Designing a minibinder for a PepSY domain-containing protein

A helix faced with alanine and threonine offers a binder little to grip, and charged residues at its ends need partners to replace any water they lose. That was the problem posed by this site, a helix and a neighbouring loop on a PepSY domain-containing protein from Hyphomicrobiales. All structures were computed, and every verdict on binding is a prediction from a modelled interface, not a measurement.

Target sequence: MIRSITASAIFASTALFAGAAFADGRPPTAEETTAVTAALTKAGFSKWGKVEFEDGKWEVDDAIGADGKKYDVDLSATDMSVIKQKIDND

Starting two-helix binder: SEEELIRAVQAYQRALTLFLINIKLLRDMLRDAAGNGGRMSDEEFNIVMDLINAIISLAERRARLAAEIQRLEAELAREEEEEENNQ

In silico complex, binder last:
Amino acid sequence: MIRSITASAIFASTALFAGAAFADGRPPTAEETTAVTAALTKAGFSKWGKVEFEDGKWEVDDAIGADGKKYDVDLSATDMSVIKQKIDND
Amino acid sequence: SEEELIRAVQAYQRALTLFLINIKLLRDMLRDAAGNGGRMSDEEFNIVMDLINAIISLAERRARLAAEIQRLEAELAREEEEEENNQ
């Protein structure tokens, strides 16, 4: 029996999200969109296309960097850090 | 049911994780603004307000889920007592 999870051992670990029934290809909720927006803006991207939670991370298409180039960007599910960015030459 | 409790706990954990992420992002943006003489663009300000609203929304959701978890735990405890009393 789970007694209570409100007080004792609350951690930011998010491995829980990686295995969820909707791990592949789901869109973000409103609060997730806010976090993604903040993270991408802080990283220097001015606009972007589709955002999906996939393979345990956030995948962002067509993010326009400060250099004006287009990137595909991956964000960490646990802290929204940029874990990968790849120039989209297409 | 036990399945309902598991889902509520998972939802609570997701809400808590996202609550903490939004707080960290808010802190980071305010720290950046402090390094820029307290200035931020209109776009940055709107993002800060959105982060605050998301944090408030997630806190409210966590409270509702905490209450639901307590209710479900009580239900399961009563079910266990009934099973023991029927043996």
């Amino acid at each position: 029996m789970i007694r209570s999870i409100t007080a004792s051992a609350i951690f930011a670990s998010t491995a829980l999200f990686a295995g969820a029934a909707f791990a592949d290809g789901r869109p973000p909720t409103a609060e997730e969109t806010t976090a993604v927006t903040a993270a991408l803006t802080k990283a220097g991207f001015s606009k972007w296309g589709k955002v999906e939670f996939e393979d345990g991370k956030w995948e962002v298409d067509d993010a326009i960097g400060a250099d004006g180039k287009k990137y595909d960007v991956d964000l960490s599910a646990t802290d929204m850090s940029v874990i990968k960015q790849k120039i989209d030459n297409d | 049911s036990e399945e309902e409790l598991i889902r509520a706990v998972q939802a609570y954990q997701r809400a808590l994780t996202l609550f903490l992420i939004n707080i960290k992002l808010l802190r980071d943006m305010l720290r950046d603004a402090a390094g820029n003489g307290g200035r931020m663009s209109d776009e940055e300000f709107n993002i800060v307000m959105d982060l605050i609203n998301a944090i408030i929304s997630l806190a409210e959701r966590r409270a509702r889920l905490a209450a639901e978890i307590q209710r479900l735990e009580a239900e399961l405890a009563r079910e266990e007592e009934e099973e023991e009393n029927n043996q």

Each candidate carried swaps in the working design, the best binder up to that point.

1. Gln13Asp/Thr17Phe changed the binder's first helix, where Gln13 grazed target Leu16 and Thr17 rested against target Phe17. The modelled interaction got weaker, and the swaps were dropped. No reliable pose emerged, so neither the added charge nor the added bulk could be singled out.

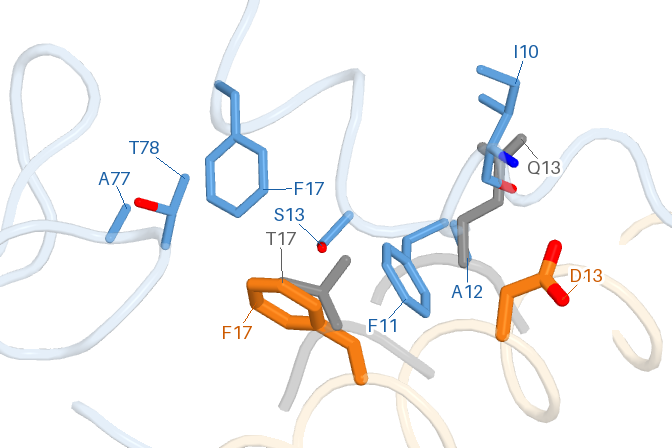
Gln13Asp/Thr17Phe, with old side chains gray, new ones orange, and target residues including Phe11, Phe17 and Thr78 blue. These views use one predicted model apiece and draw its polar contacts as dashes; some don't hold up in repeat predictions, and the text doesn't count them.

2. Val9Tyr/Glu73Tyr replaced a first-helix valine lying against target Ile5 and a second-helix glutamate with no lasting partner. Predicted affinity stayed about level, and the working design stood. The pose shifted and neither tyrosine settled on the target, suggesting that the valine's contact mattered little.

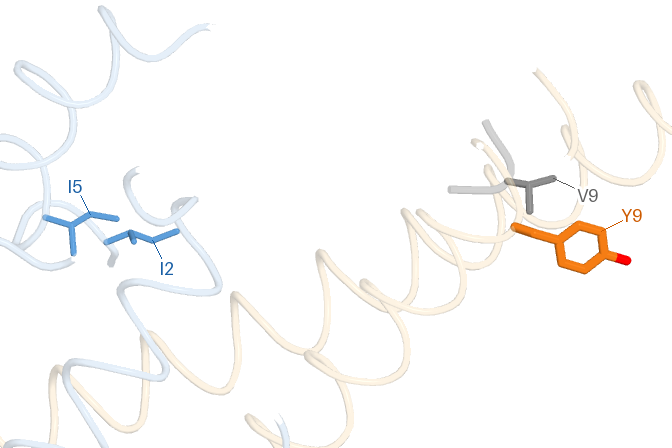
Val9Tyr with target Ile2 and Ile5.

3. Met29Phe altered a first-helix residue that only brushed target Ala38. The modelled interaction got much stronger, and this became the working design. Phe29 lay against target Ala38, Thr41 and Lys42, while a shift in pose parted binder Leu25 from target Met80 and loosened binder Asp28 from target Lys42. The rigid ring probably covered the methyl groups and lysine stem of this shallow surface better than flexible methionine had.

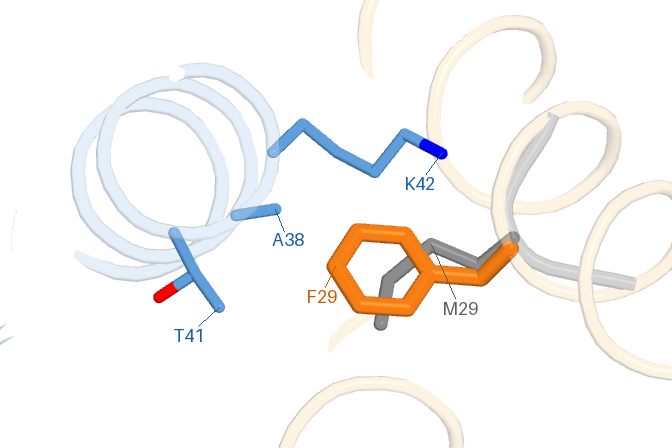
Met29Phe with target Ala38, Thr41 and Lys42, the old binder overlaid on the new pose.

4. Gln10Leu/Leu25Tyr/Arg61His involved both helices. On the first, Gln10 touched target Ala15, and Leu25 covered target Ala35, Ala38 and Ala39; on the second, Arg61 formed a salt bridge with target Glu31. The candidate was expected to reduce affinity sharply and was discarded. It had no dependable pose, but tyrosine may have crowded the alanines, and the shorter, mostly neutral histidine may have lost the bridge.

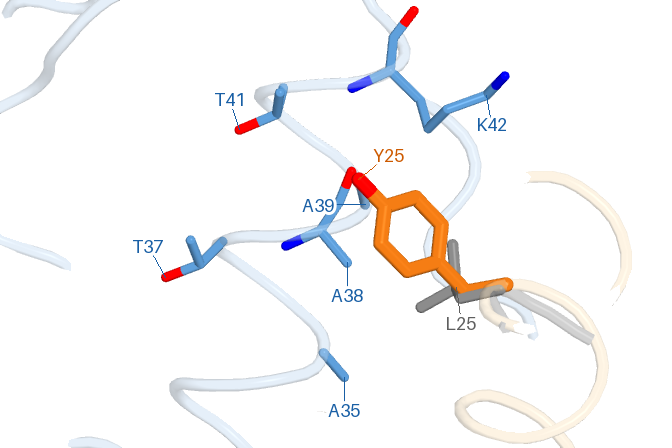
Leu25Tyr on the earlier pose, with target residues including Ala35, Ala38 and Ala39.

5. Lys24Arg/Asp28Glu/Arg61Lys preserved each charge. On the first helix, Lys24 had no regular partner and Asp28 skimmed target Lys42, while second-helix Arg61 paired with target Glu31. The swaps were expected to enhance affinity, and all were carried forward. Arg24 hydrogen-bonded to the backbone of target Asp79, whereas Glu28 and Lys61 kept their predecessors' contacts. The new bond to the loop was a plausible cause, although no swap was tested alone.

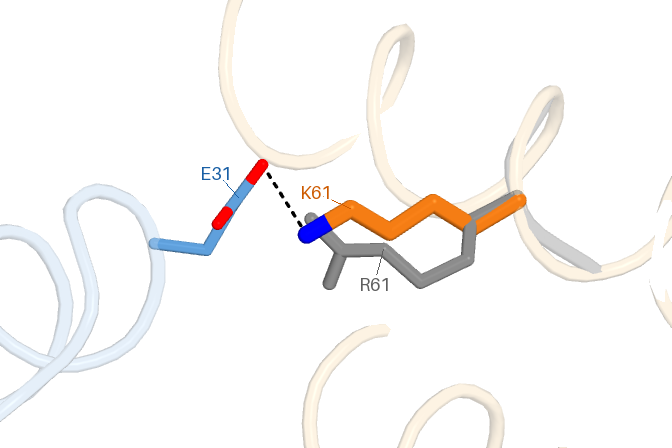
Arg61Lys with target Glu31, the old binder overlaid on the new pose.

6. Arg31Ser removed a first-helix charge that made no sustained contact with the target. The modelled interaction was essentially unchanged, and the swap was not kept. Serine found no partner either, as would fit a position outside the interface.

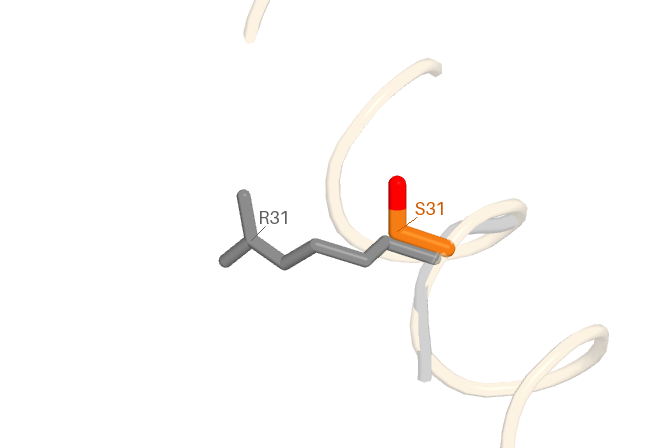
Arg31Ser, with no target residue near enough to draw.

7. Asn22Lys lengthened a first-helix side chain that lightly touched target Glu31 and Ala35. Predicted affinity fell steeply, so asparagine stayed. The binder could not be placed with confidence. A nearby glutamate might seem to invite lysine, but there may have been too little room for a long, charged chain.

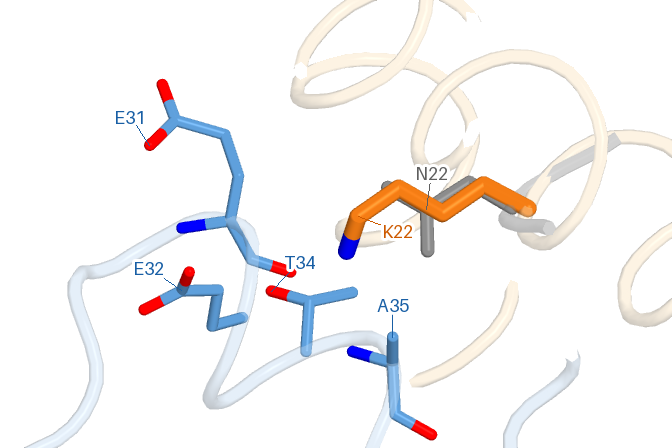
Asn22Lys on the earlier pose, with target Glu31, Glu32, Thr34 and Ala35.

8. Leu18His/Arg24Glu/Phe29Val ran along the first helix. Leu18 had leaned on target Glu31 and Glu32, Arg24 had bonded to the backbone of target Asp79, and Phe29 had covered target Ala38, Thr41 and Lys42. The modelled interaction got far weaker, and the candidate was set aside. No trustworthy pose remained. Lost nonpolar cover and repulsion between the new glutamate and target Asp79 could both have contributed.

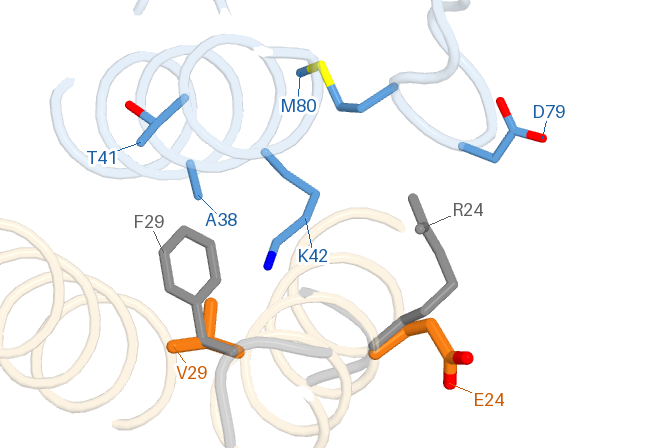
Arg24Glu/Phe29Val on the earlier pose, with target Ala38, Thr41, Lys42, Asp79 and Met80.

9. Asn86His changed the end of the second helix, where asparagine had no stable target contact. Expected affinity hardly moved, and the working design was retained. Although the pose shifted, histidine also stayed unengaged, probably because this end lay away from the site.

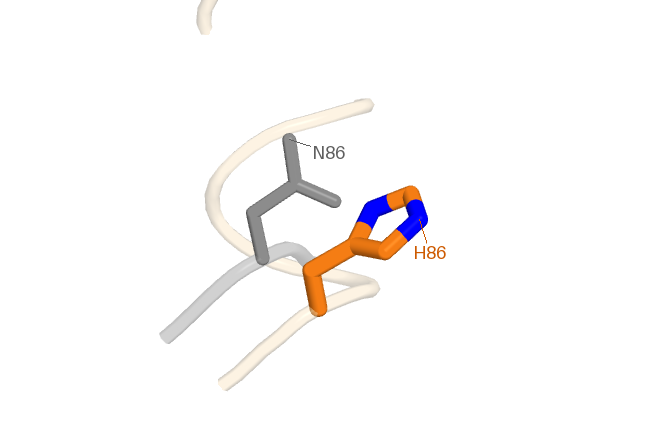
Asn86His, the old binder overlaid on the new pose, with no target residue in drawing range.

10. Asp50Thr/Ala54Asn altered the second helix, where Asp50 grazed target Thr34 and Ala54 sat against target Glu31 and Thr34. A large drop in predicted affinity ruled the pair out. Thr50 now pressed on target Thr34 and Asn54 on target Glu31, but the pose moved, and that glutamate lost its hydrogen bond from binder Ser57 and its salt bridge with binder Lys61. Extra bulk may have displaced the helix.

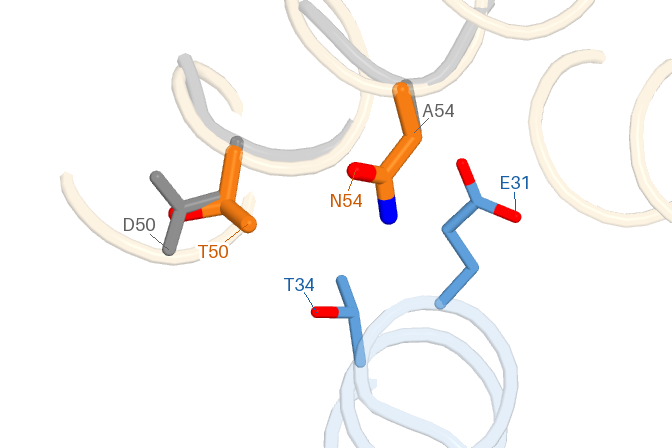
Asp50Thr/Ala54Asn with target Glu31 and Thr34, the old binder overlaid on the new pose.

11. Ala54Asn alone replaced the same alanine beside target Glu31 and Thr34. The modelled interaction again got much weaker, and alanine was retained. Asn54 touched both residues and even hydrogen-bonded to the backbone of target Glu31, but the pose shifted. This swap was thus harmful by itself, probably because the close fit required a small side chain.

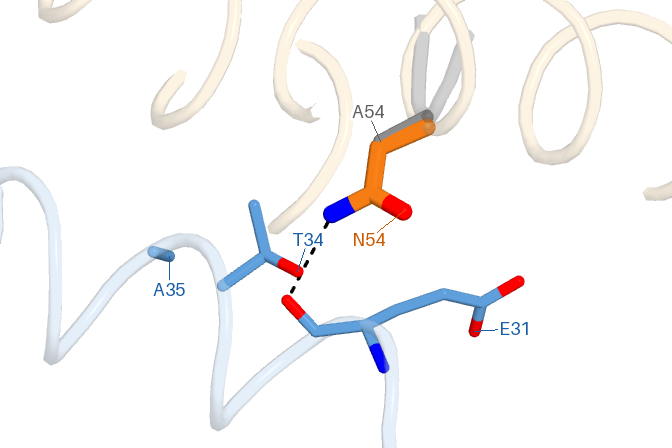
Ala54Asn with target Glu31, Thr34 and Ala35, the old binder overlaid on the new pose.

12. Ala15Asn/Asp42Glu/Ile47Val changed an unengaged residue on each helix, along with second-helix Ile47, which spanned target Thr37, Ala38 and Thr41. Predicted affinity was about the same, and nothing was adopted. In a shifted pose, Asn15 and Glu42 remained unengaged and Val47 reached only target Ala38. Losing the threonine contacts seemed tolerable in this setting.

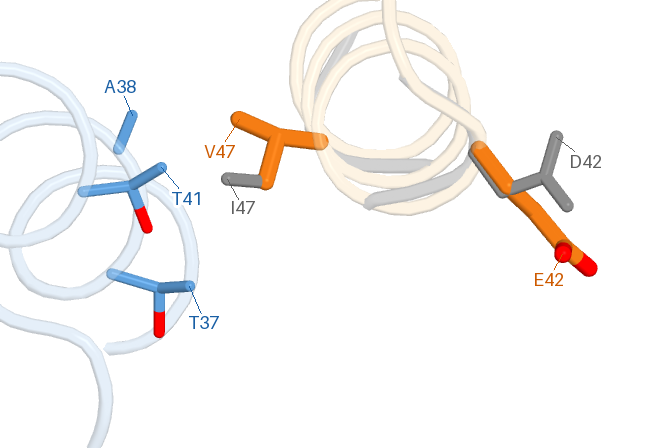
Asp42Glu/Ile47Val with target Thr37, Ala38 and Thr41, the old binder overlaid on the new pose.

13. Asn22Gly/Leu25His/Asp42Glu replaced the asparagine brushing target Glu31 and Ala35, the leucine over target Ala35, Ala38 and Ala39, and a partnerless aspartate. Together they were expected to reduce affinity greatly, and none was kept. With no credible pose, the cause was uncertain: polar histidine may have suited the alanines poorly, and glycine may have loosened the first helix.

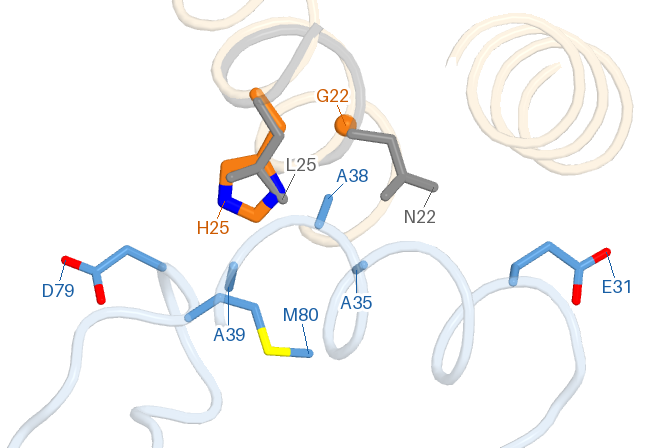
Asn22Gly/Leu25His on the earlier pose, with target residues including Glu31, Ala35, Ala38 and Ala39.

14. Leu16Thr/Gly35Ala changed two first-helix residues, neither in lasting contact with the target. The modelled interaction got stronger, and both swaps entered the working design. The new residues made no steady contact either, so contacts did not explain the gain. Alanine might have steadied the helix, but its effect was not isolated.

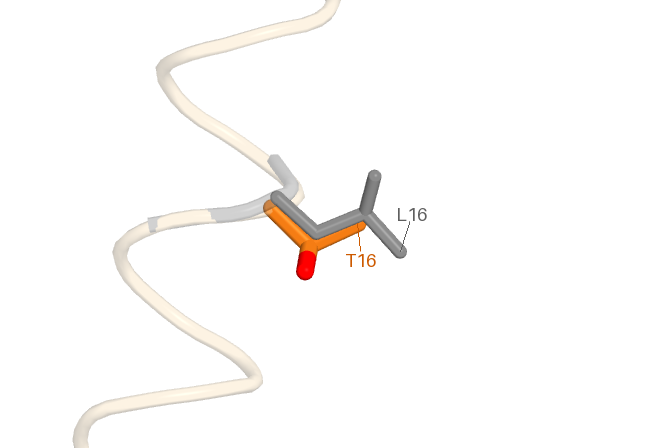
Leu16Thr, with no target residue close enough to show.

15. Glu28Asp/Glu43Thr shortened two glutamates, Glu28 on the first helix skimming target Lys42 and Glu43 on the second skimming target Thr41. Little changed in predicted affinity, and both glutamates stayed. Asp28 kept its light touch, Thr43 had none, and the pose shifted, with binder Thr17 leaving target Thr78. These peripheral contacts apparently contributed little.

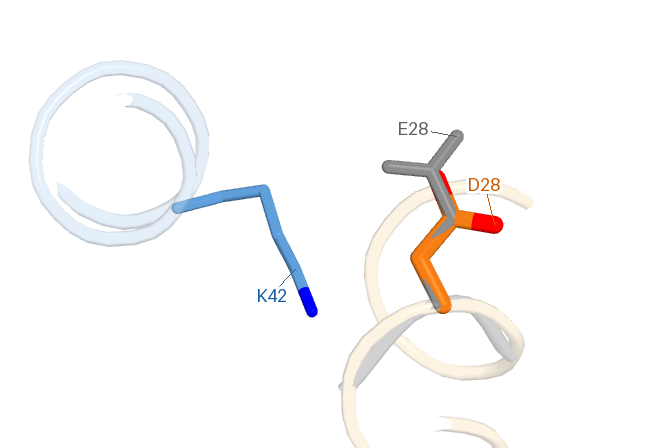
Glu28Asp with target Lys42, the old binder overlaid on the new pose.

16. Ile47Val/Leu51Met changed adjacent turns of the second helix, where Ile47 met target Thr37, Ala38 and Thr41, and Leu51 met target Thr34 and Ala38. The modelled interaction got far weaker, and the pair was rejected. Met51 kept leucine's partners, but Val47 held only target Ala38, and binder Leu25 lost target Ala35. Since candidate 12 had tolerated valine, methionine's different shape, alone or combined with the smaller neighbour, was the likelier cause.

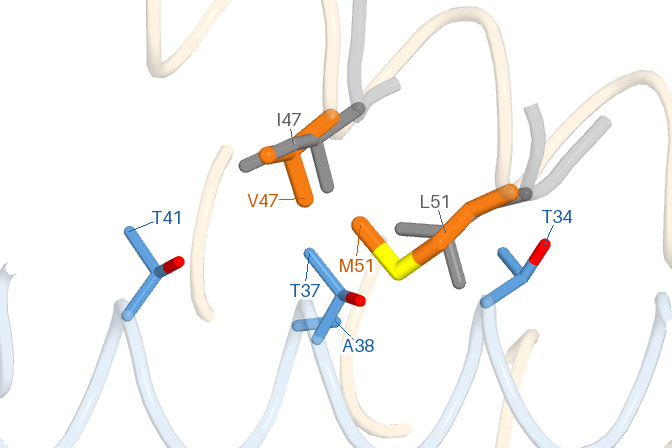
Ile47Val/Leu51Met with target Thr34, Thr37, Ala38 and Thr41.

17. Leu51Ser put a small polar residue in place of the leucine against target Thr34 and Ala38. It was expected to reduce affinity and was not kept. Ser51 only grazed target Thr34, and binder Thr17 lost target Thr78. Serine was probably too short to cover this nonpolar patch.

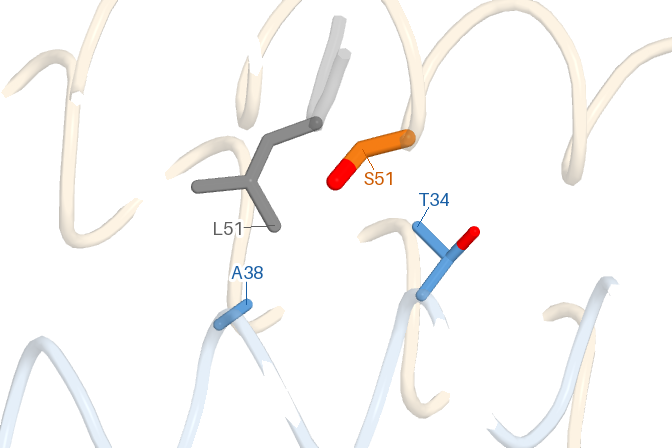
Leu51Ser with target Thr34 and Ala38.

The best design overall was candidate 14, which had accumulated Leu16Thr/Lys24Arg/Asp28Glu/Met29Phe/Gly35Ala/Arg61Lys. Its interface was predicted with confidence, and its modelled interaction was far stronger than the starting binder's.

Final sequence: SEEELIRAVQAYQRATTLFLINIRLLREFLRDAAANGGRMSDEEFNIVMDLINAIISLAEKRARLAAEIQRLEAELAREEEEEENNQ

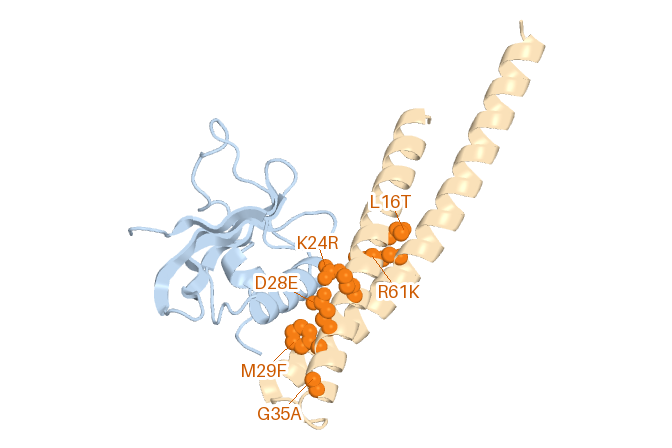
The final complex, with the target pale blue, the binder pale orange, and side chains that differ from the start as orange spheres.

The predictions favored closely fitted nonpolar cover for the target helix around Ala38: an aromatic ring at binder position 29, leucines at 25 and 51, and a branched aliphatic residue at 47. Binder Leu18 and Leu58 extended that cover to target Glu31, and binder Thr17 and Ile21 met the target loop, though none of these was varied alone. At the edges, the favored design offered polar partners, with Ser57 and a positive residue at 61 for target Glu31, Asp32 for target Lys42, and Arg24 for the backbone of target Asp79.

The predictions also favored keeping binder position 54 small, and avoiding lysine at 22 and serine at 51. Less certainly, because these swaps came in groups, they argued against polar rings at 18, 25 or 61, a negative charge at 24, valine at 29 and methionine at 51.